# A minibinder for a Corynebacterium carboxymuconolactone decarboxylase family protein

The target was a Corynebacterium protein of the carboxymuconolactone decarboxylase family, or possibly one domain of it.

Target sequence: MENTPWGFLWPREQLSLQSRSLITVAILAALDRHQELETHIRGARRNGCSFEEIIEAILHSGVYSGMPTAVEGARIAQRIATEEQQVTS

Starting binder, 67 residues: SIVLTEEEKEKYKAAYELFSKTPGASERDSKNGLFLLYLSHNGDFVGLTDDELAAKGQELYDAVFGN

Computed backbone of the complex, before any changes:
């Protein structure tokens, strides 16, 4: 709790929740950590990030990590976007 | 068919060249990345199969570099 990144870092005001979510998504995409990436894409949505911002962050990370990881990360975001669209209809 | 203005072609050409120089980039991944970039500005993110994504990536690449 308080001794985990979620309990200690995330409440800090130096960055918004939205910024922290996009940084986290970009890092997890670059590290090819797909299960955690999916969790944090959903978290980014709850924190107010758009899918456009999430996709952009992932594509940006591919400049440094390589397009294979960015493409896989963006596909995860695409699946989540499809899920949300189907629920709202 | 995808139809692009000359300005759009130049933007997507630059993006493809950047993507193709990233670590581990295949031609397929660079084309897929190009199409995902296109979708972020022009399209619905309704799921595509891997084959559909690859086909659309190729179509966009041809619109940018071919005639």
């Amino acid at each position: 709790m308080e001794n985990t990144p979620w309990g200690f870092l995330w409440p800090r005001e130096q960055l918004s929740l939205q910024s922290r979510s996009l940084i986290t998504v970009a890092i997890l995409a670059a590290l090819d950590r797909h299960q955690e990436l999916e969790t944090h894409i959903r978290g980014a949505r709850r924190n107010g990030c758009s899918f456009e911002e999430i996709i952009e962050a992932i594509l940006h990370s591919g400049v440094y990590s390589g397009m294979p990881t960015a493409v896989e990360g963006a596909r995860i975001a695409q699946r989540i976007a499809t899920e949300e669209q189907q629920v709202t209809s | 068919s995808i139809v692009l203005t000359e300005e759009e072609k130049e933007k997507y050409k630059a993006a493809y060249e950047l993507f193709s120089k990233t670590p581990g980039a295949s031609e397929r991944d660079s084309k897929n990345g190009l199409f995902l970039l296109y979708l972020s500005h022009n399209g619905d993110f309704v799921g595509l199969t891997d084959d559909e994504l690859a086909a659309k990536g190729q179509e966009l690449y041809d619109a940018v570099f071919g005639n």

The site was mostly helical. The target offered nonpolar side chains there, including Phe51, Ile55, Leu59, Val63, Met67, Pro68 and Val71, alongside polar and charged ones such as Glu56, Arg75, Gln78 and Arg79. The binder met them with three helices and the loops between them.

All structures and binding effects described here were predicted by computation, and none was measured in an experiment. Each candidate was made from, and compared with, the best design up to that point, called the parent sequence.

## The surface around target Met67

The first candidate changed binder phenylalanine 19, which rested against target Met67 from helix 1, to leucine. Computed binding went down, and the parent sequence stood. The variant could not be placed reliably on the target, so one can only infer that the smaller leucine filled the space less well than the aromatic ring.

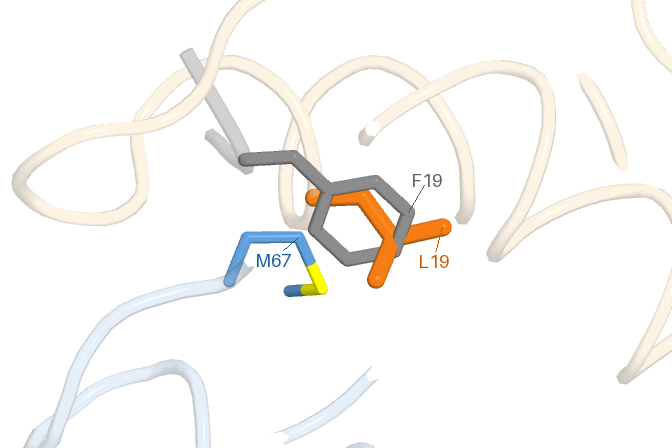
Phenylalanine 19 to leucine near target Met67, with the old side chain in gray, the new one in orange and the target in blue. Dashes in these pictures mark polar contacts in a single prediction; the text follows the consensus of the predictions, so the two can differ.

In the binder's first loop, alanine 25, which only grazed target Pro68, was changed to serine. This candidate ranked better and became the parent sequence. Ser25 lay against target Met67 and hydrogen-bonded to its backbone, while binder Thr22 moved its own hydrogen bond from there to the backbone of target Val63. Binder Phe19 also gained contact with Val63. A small hydroxyl probably suited this stretch of accessible target backbone.

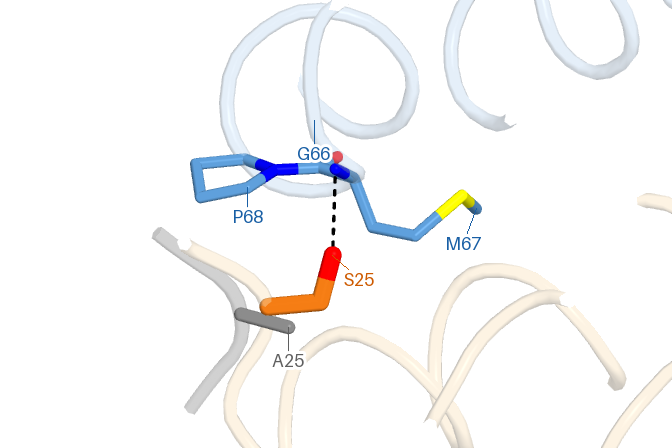
Alanine 25 to serine, beside target Gly66, Met67 and Pro68.

Binder serine 25, with its hydrogen bond to target Met67, was then changed to valine. The predicted loss was large, and serine stayed. No dependable pose emerged. Valine has no hydroxyl and branches close to the main chain, so it may have crowded a spot where alanine and serine fitted.

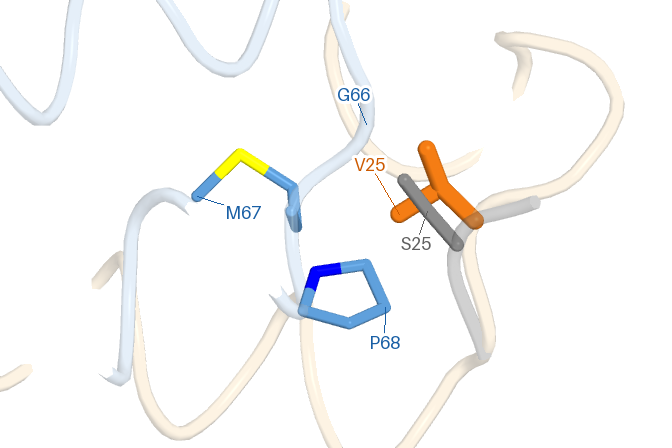
Serine 25 to valine, laid onto the parent's pose near target Gly66, Met67 and Pro68.

On binder helix 2, serine 30, in faint contact with target Met67, was changed to valine. The candidate underperformed in silico and was set aside. Val30 made equally little contact. Elsewhere, binder Leu37 reached target Glu56, but hydrogen bonds from binder His41 to Glu56 and from the binder's Val46 backbone to target Gln78 disappeared. Those distant losses may have mattered, though their link to the edit was unclear.

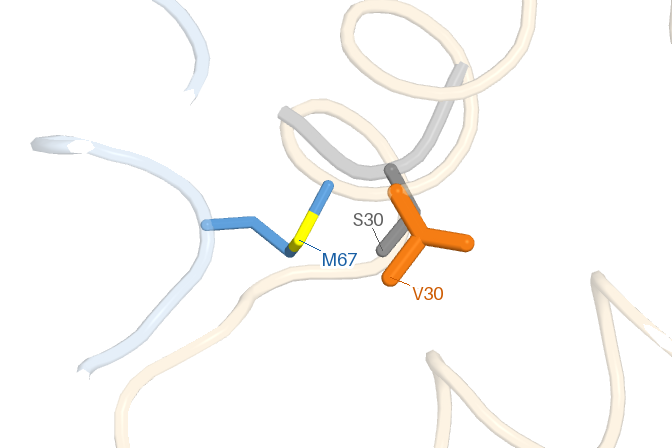
Serine 30 to valine, with target Met67.

## The loops and the end of helix 2

In the binder's second loop, aspartate 44 was changed to isoleucine. In the parent sequence, the aspartate just brushed target Gln78. Computed binding went up, and the edit was carried forward. Ile44 hydrogen-bonded to Gln78 through its own backbone, so the side chain probably acted indirectly, perhaps by altering the loop's preferred shape.

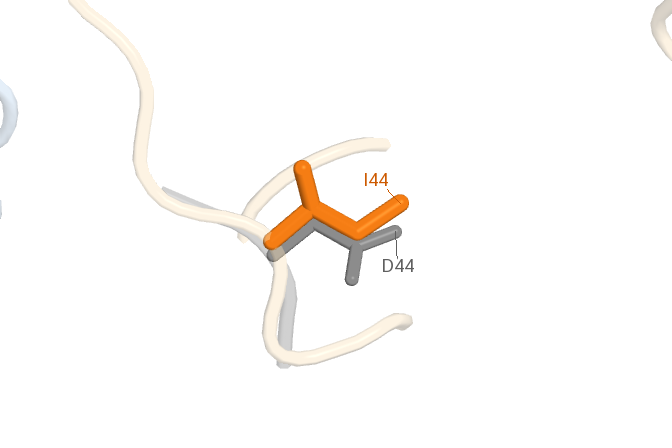
Aspartate 44 to isoleucine, with no target residue near enough to draw.

Binder leucine 39, on helix 2 at the fringe of target Gln78, was changed to phenylalanine. The candidate ranked far worse and was dropped. Its placement on the target was uncertain. The leucine's marginal contact did not explain so large an effect, but a bulky ring might have disturbed the binder's own packing.

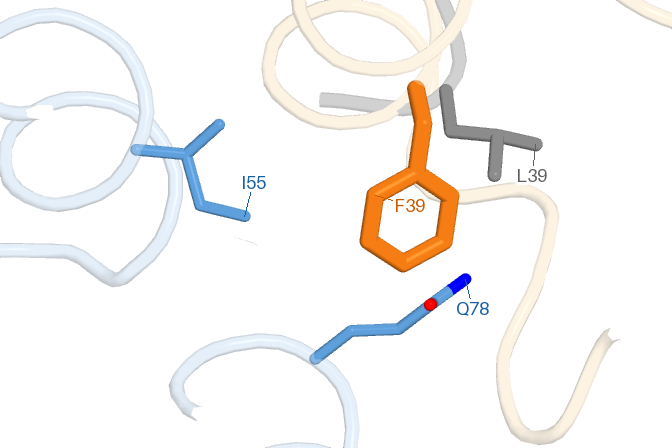
Leucine 39 to phenylalanine, near target Ile55 and Gln78.

Back in the first loop, binder serine 25, which touched target Met67 and bonded to its backbone, was changed to methionine. Computed binding fell sharply, so serine was retained. There was no trustworthy pose to inspect. Methionine, like valine, added bulk and removed the hydroxyl, which again suggested a position with little room.

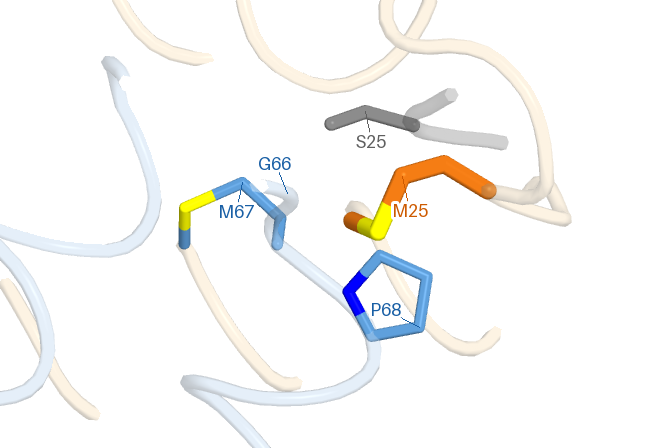
Serine 25 to methionine, beside target Gly66, Met67 and Pro68.

Another candidate changed binder leucine 39, still scarcely touching target Gln78, to proline. It underperformed by a wide margin in silico and was discarded. No clear bound arrangement was found. Proline cannot donate a backbone hydrogen bond and may have distorted helix 2. Both replacements were consistent with a structural role for Leu39.

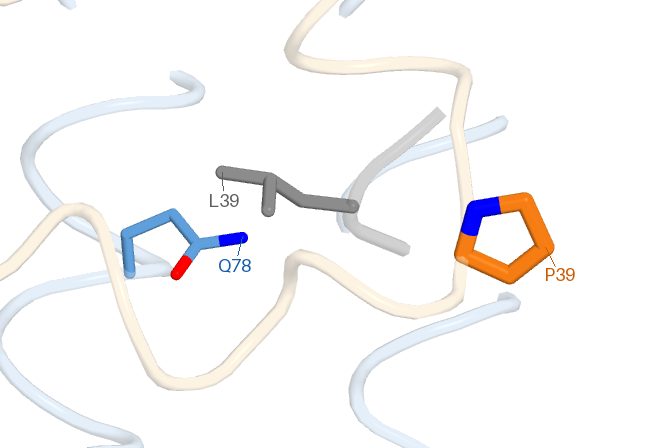
Leucine 39 to proline, laid onto the parent's pose near target Gln78.

Binder phenylalanine 45, a second-loop residue nestled against target Phe51, Ile55 and Ala81, was changed to isoleucine. The result was a predicted loss, and phenylalanine stayed. Ile45 kept Ala81 but traded Phe51 and Ile55 for target Thr82 and Gln85. The shorter side chain apparently gave up nonpolar partners for more polar ones.

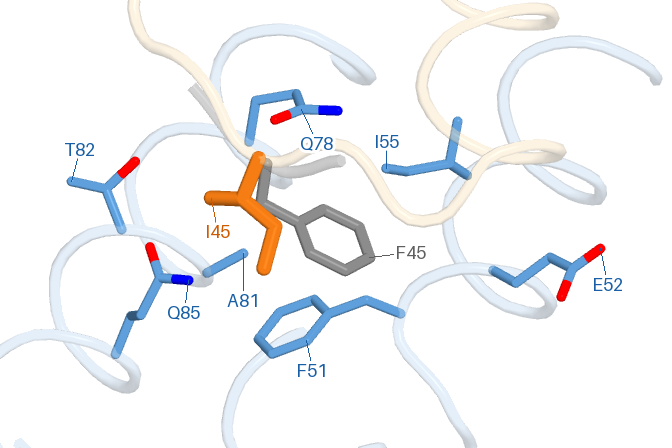
Phenylalanine 45 to isoleucine, among target Phe51, Ile55, Ala81, Thr82 and Gln85.

Further along that loop, binder threonine 49, which skimmed target Arg75, was changed to glutamate. The candidate ranked about the same, and the parent sequence was kept. Glu49 remained at the margin of Arg75 and formed no salt bridge. Opposite charges may contribute little when they stay loosely associated in water.

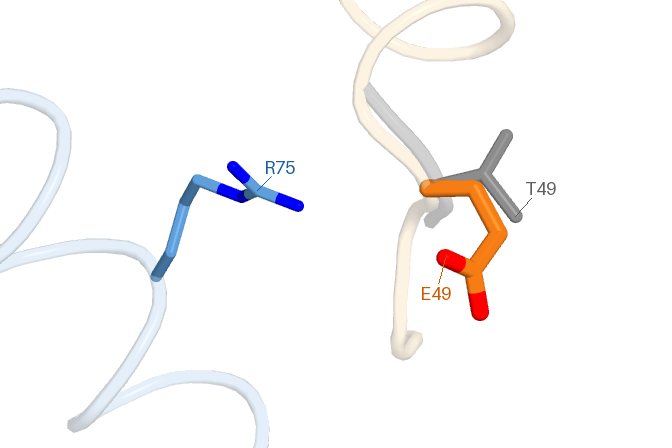
Threonine 49 to glutamate, with target Arg75.

## Along binder helix 2

Binder serine 30, lightly touching target Met67, was again changed to valine, now in a parent sequence containing Ile44. It outperformed that sequence in silico and was adopted. Val30 still hardly met Met67, but binder Thr22 gained contact with target Gly66 and a hydrogen bond to the backbone of target Gly62. Binder Asp50 also no longer sat close to the like-charged target Glu72. A shift in the binder's seating may have been responsible, and the opposite outcomes of this one edit suggested that its effect depended on the surrounding sequence.

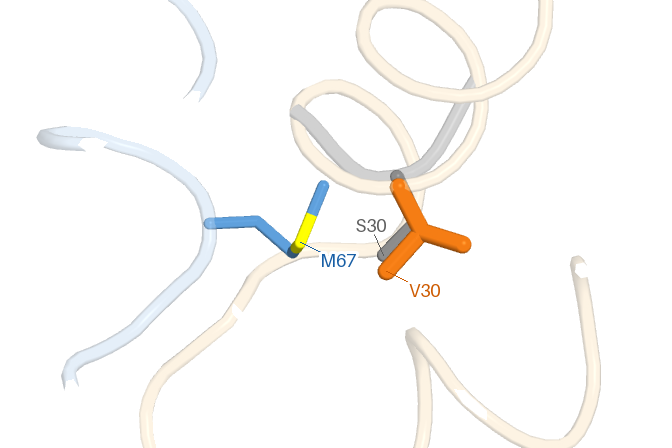
Serine 30 to valine, next to target Met67.

Binder histidine 41, in glancing contact with target Glu52 and Glu56, was changed to asparagine. Computed binding went down, and histidine remained. Asn41 had no persistent target partner. Although binder Phe45 picked up Glu52, binder Phe19 lost target Leu59 and binder Asp50 again approached target Glu72. Histidine may have helped position the helix beside the acidic patch.

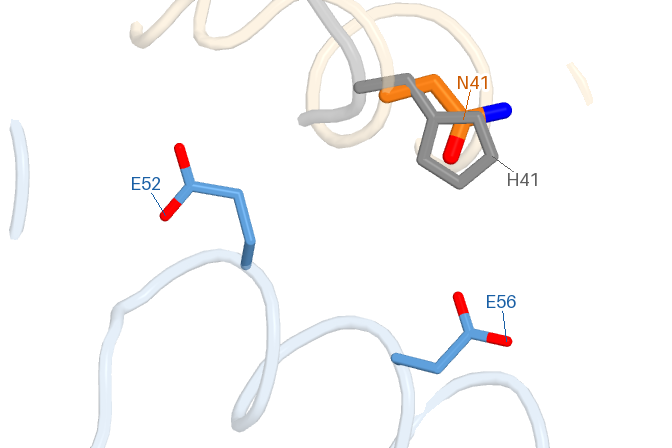
Histidine 41 to asparagine, near target Glu52 and Glu56.

Binder leucine 36, seated against target Val71, Ala74 and Arg75, was changed to arginine. A large predicted loss followed, and the edit was rejected. The complex could not be modelled with confidence. A long, positive side chain was probably a poor match for a largely nonpolar patch bordered by Arg75.

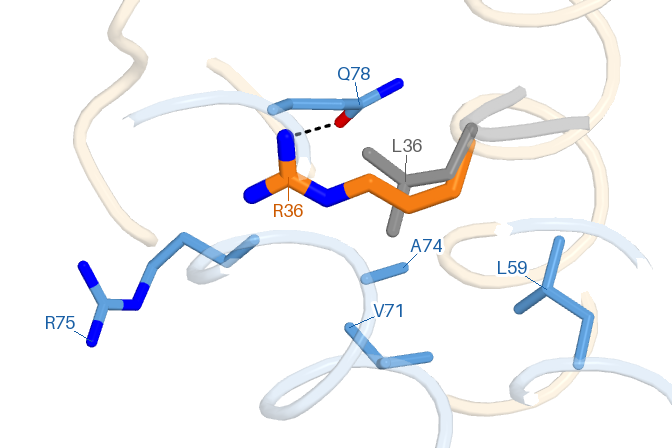
Leucine 36 to arginine, among target Leu59, Val71, Ala74, Arg75 and Gln78.

Next door, binder leucine 37, which leaned on target Leu59, was changed to tyrosine. This candidate ranked worse and was not kept. Tyr37 retained Leu59 and added target Glu56, so the contacts alone did not explain the result. Possibly the ring shielded the glutamate from water without compensating for it.

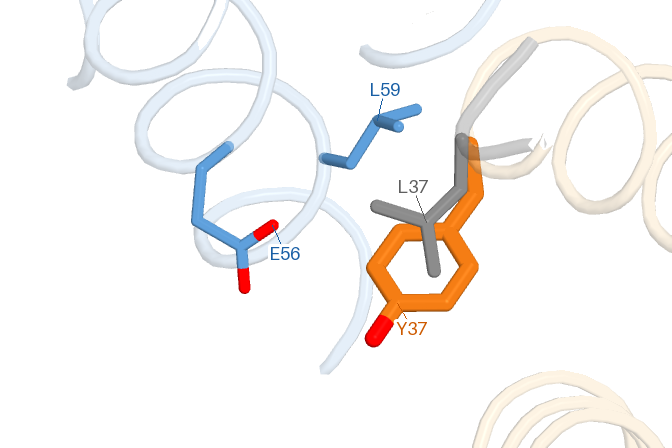
Leucine 37 to tyrosine, with target Glu56 and Leu59.

Binder leucine 36, in contact with target Val71, Ala74 and Arg75, was next changed to glutamate. Computed binding dropped steeply, and leucine stayed. Glu36 touched target Leu59 and Ala74 and hydrogen-bonded to target Gln78, but lost Val71 and Arg75. Since both charges fared badly, the likely cost was placing any charge against this nonpolar surface.

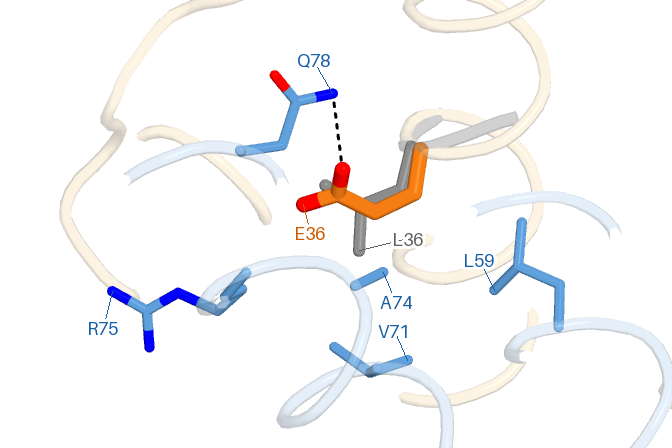
Leucine 36 to glutamate, among target Leu59, Val71, Ala74, Arg75 and Gln78.

## The loops flanking helix 2

In the second loop, binder glycine 47, just within reach of target Thr82, was changed to valine. This brought a predicted gain and a new parent sequence. Val47 settled against target Arg79, while binder Phe45 lost target Ile55. The valine plausibly used the nonpolar stem of the arginine, and may also have stiffened the loop.

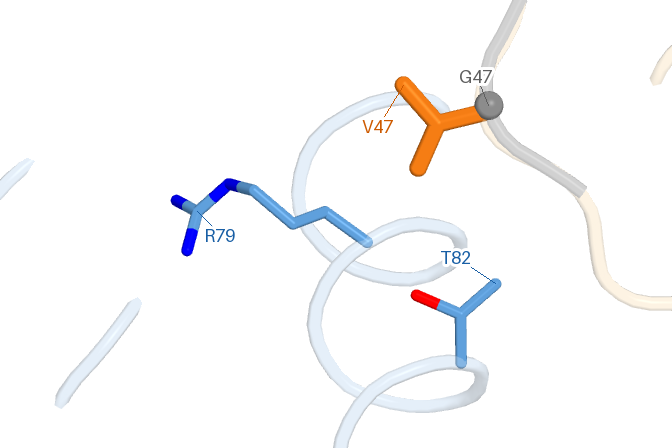
Glycine 47 to valine, near target Arg79 and Thr82.

In the first loop, binder threonine 22 was changed to alanine. The threonine had touched target Val63 and Gly66 and hydrogen-bonded to the target backbone at Gly62 and Val63. The candidate ranked better, and the edit was kept. Ala22 lay against target Val63 and Met67, and binder Pro23 gained target Tyr64 and Gly66. The smaller residue probably let the loop fit more closely, outweighing the lost hydrogen bonds.

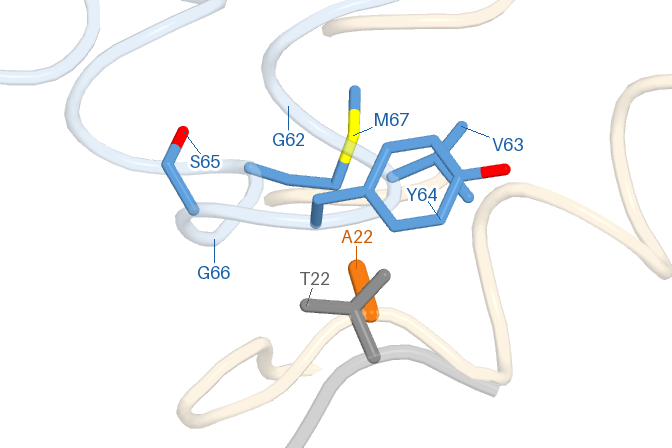
Threonine 22 to alanine, along target Gly62 through Met67.

Binder phenylalanine 45, now touching target Phe51, Ala81 and Gln85, was once more changed to isoleucine. Computed binding was essentially unchanged, and the parent sequence stood. Ile45 again met target Ala81, Thr82 and Gln85. The phenylalanine no longer reached target Ile55, so there was perhaps less to lose than before.

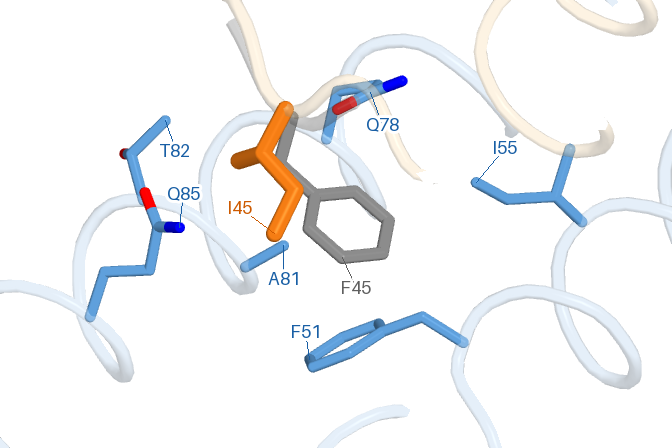
Phenylalanine 45 to isoleucine, with target Phe51, Ile55, Ala81, Thr82 and Gln85.

## The whole interface

The best design carried five binder edits: threonine 22 to alanine, alanine 25 to serine, serine 30 to valine, aspartate 44 to isoleucine and glycine 47 to valine. It ranked far better than the start, and its interface was predicted with confidence.

Best sequence: SIVLTEEEKEKYKAAYELFSKAPGSSERDVKNGLFLLYLSHNGIFVVLTDDELAAKGQELYDAVFGN

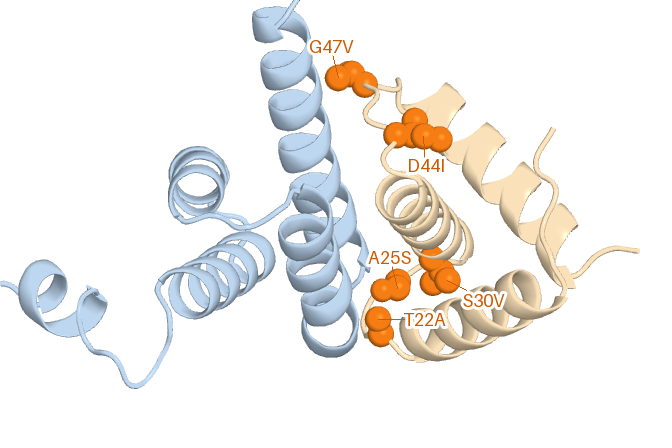
The final complex, with the target in pale blue, the binder in pale orange and the side chains that differ from the start as orange spheres.

The predictions favored a nonpolar center, with binder Phe19 against target Leu59, Val63 and Met67, binder Leu36 against target Val71, Ala74 and Arg75, and binder Leu37 against target Leu59. In the binder's first loop they favored small side chains: alanine at 22, and serine at 25 to bond with the backbone of target Met67.

In the binder's second loop they favored hydrophobic residues, with Ile44 offering its backbone to target Gln78 and Val47 resting on target Arg79. Phenylalanine at 45 matched or beat isoleucine. Binder Asp50 formed a salt bridge with target Arg75, though no candidate tested its worth, and valine at binder position 30 helped only once Ile44 was present.

The binder edits to avoid, according to the predictions, were above all a side chain bulkier than serine at 25, a charge at 36, and phenylalanine or proline at 39. Leucine at 19, tyrosine at 37 and asparagine at 41 were also disfavored, though less strongly.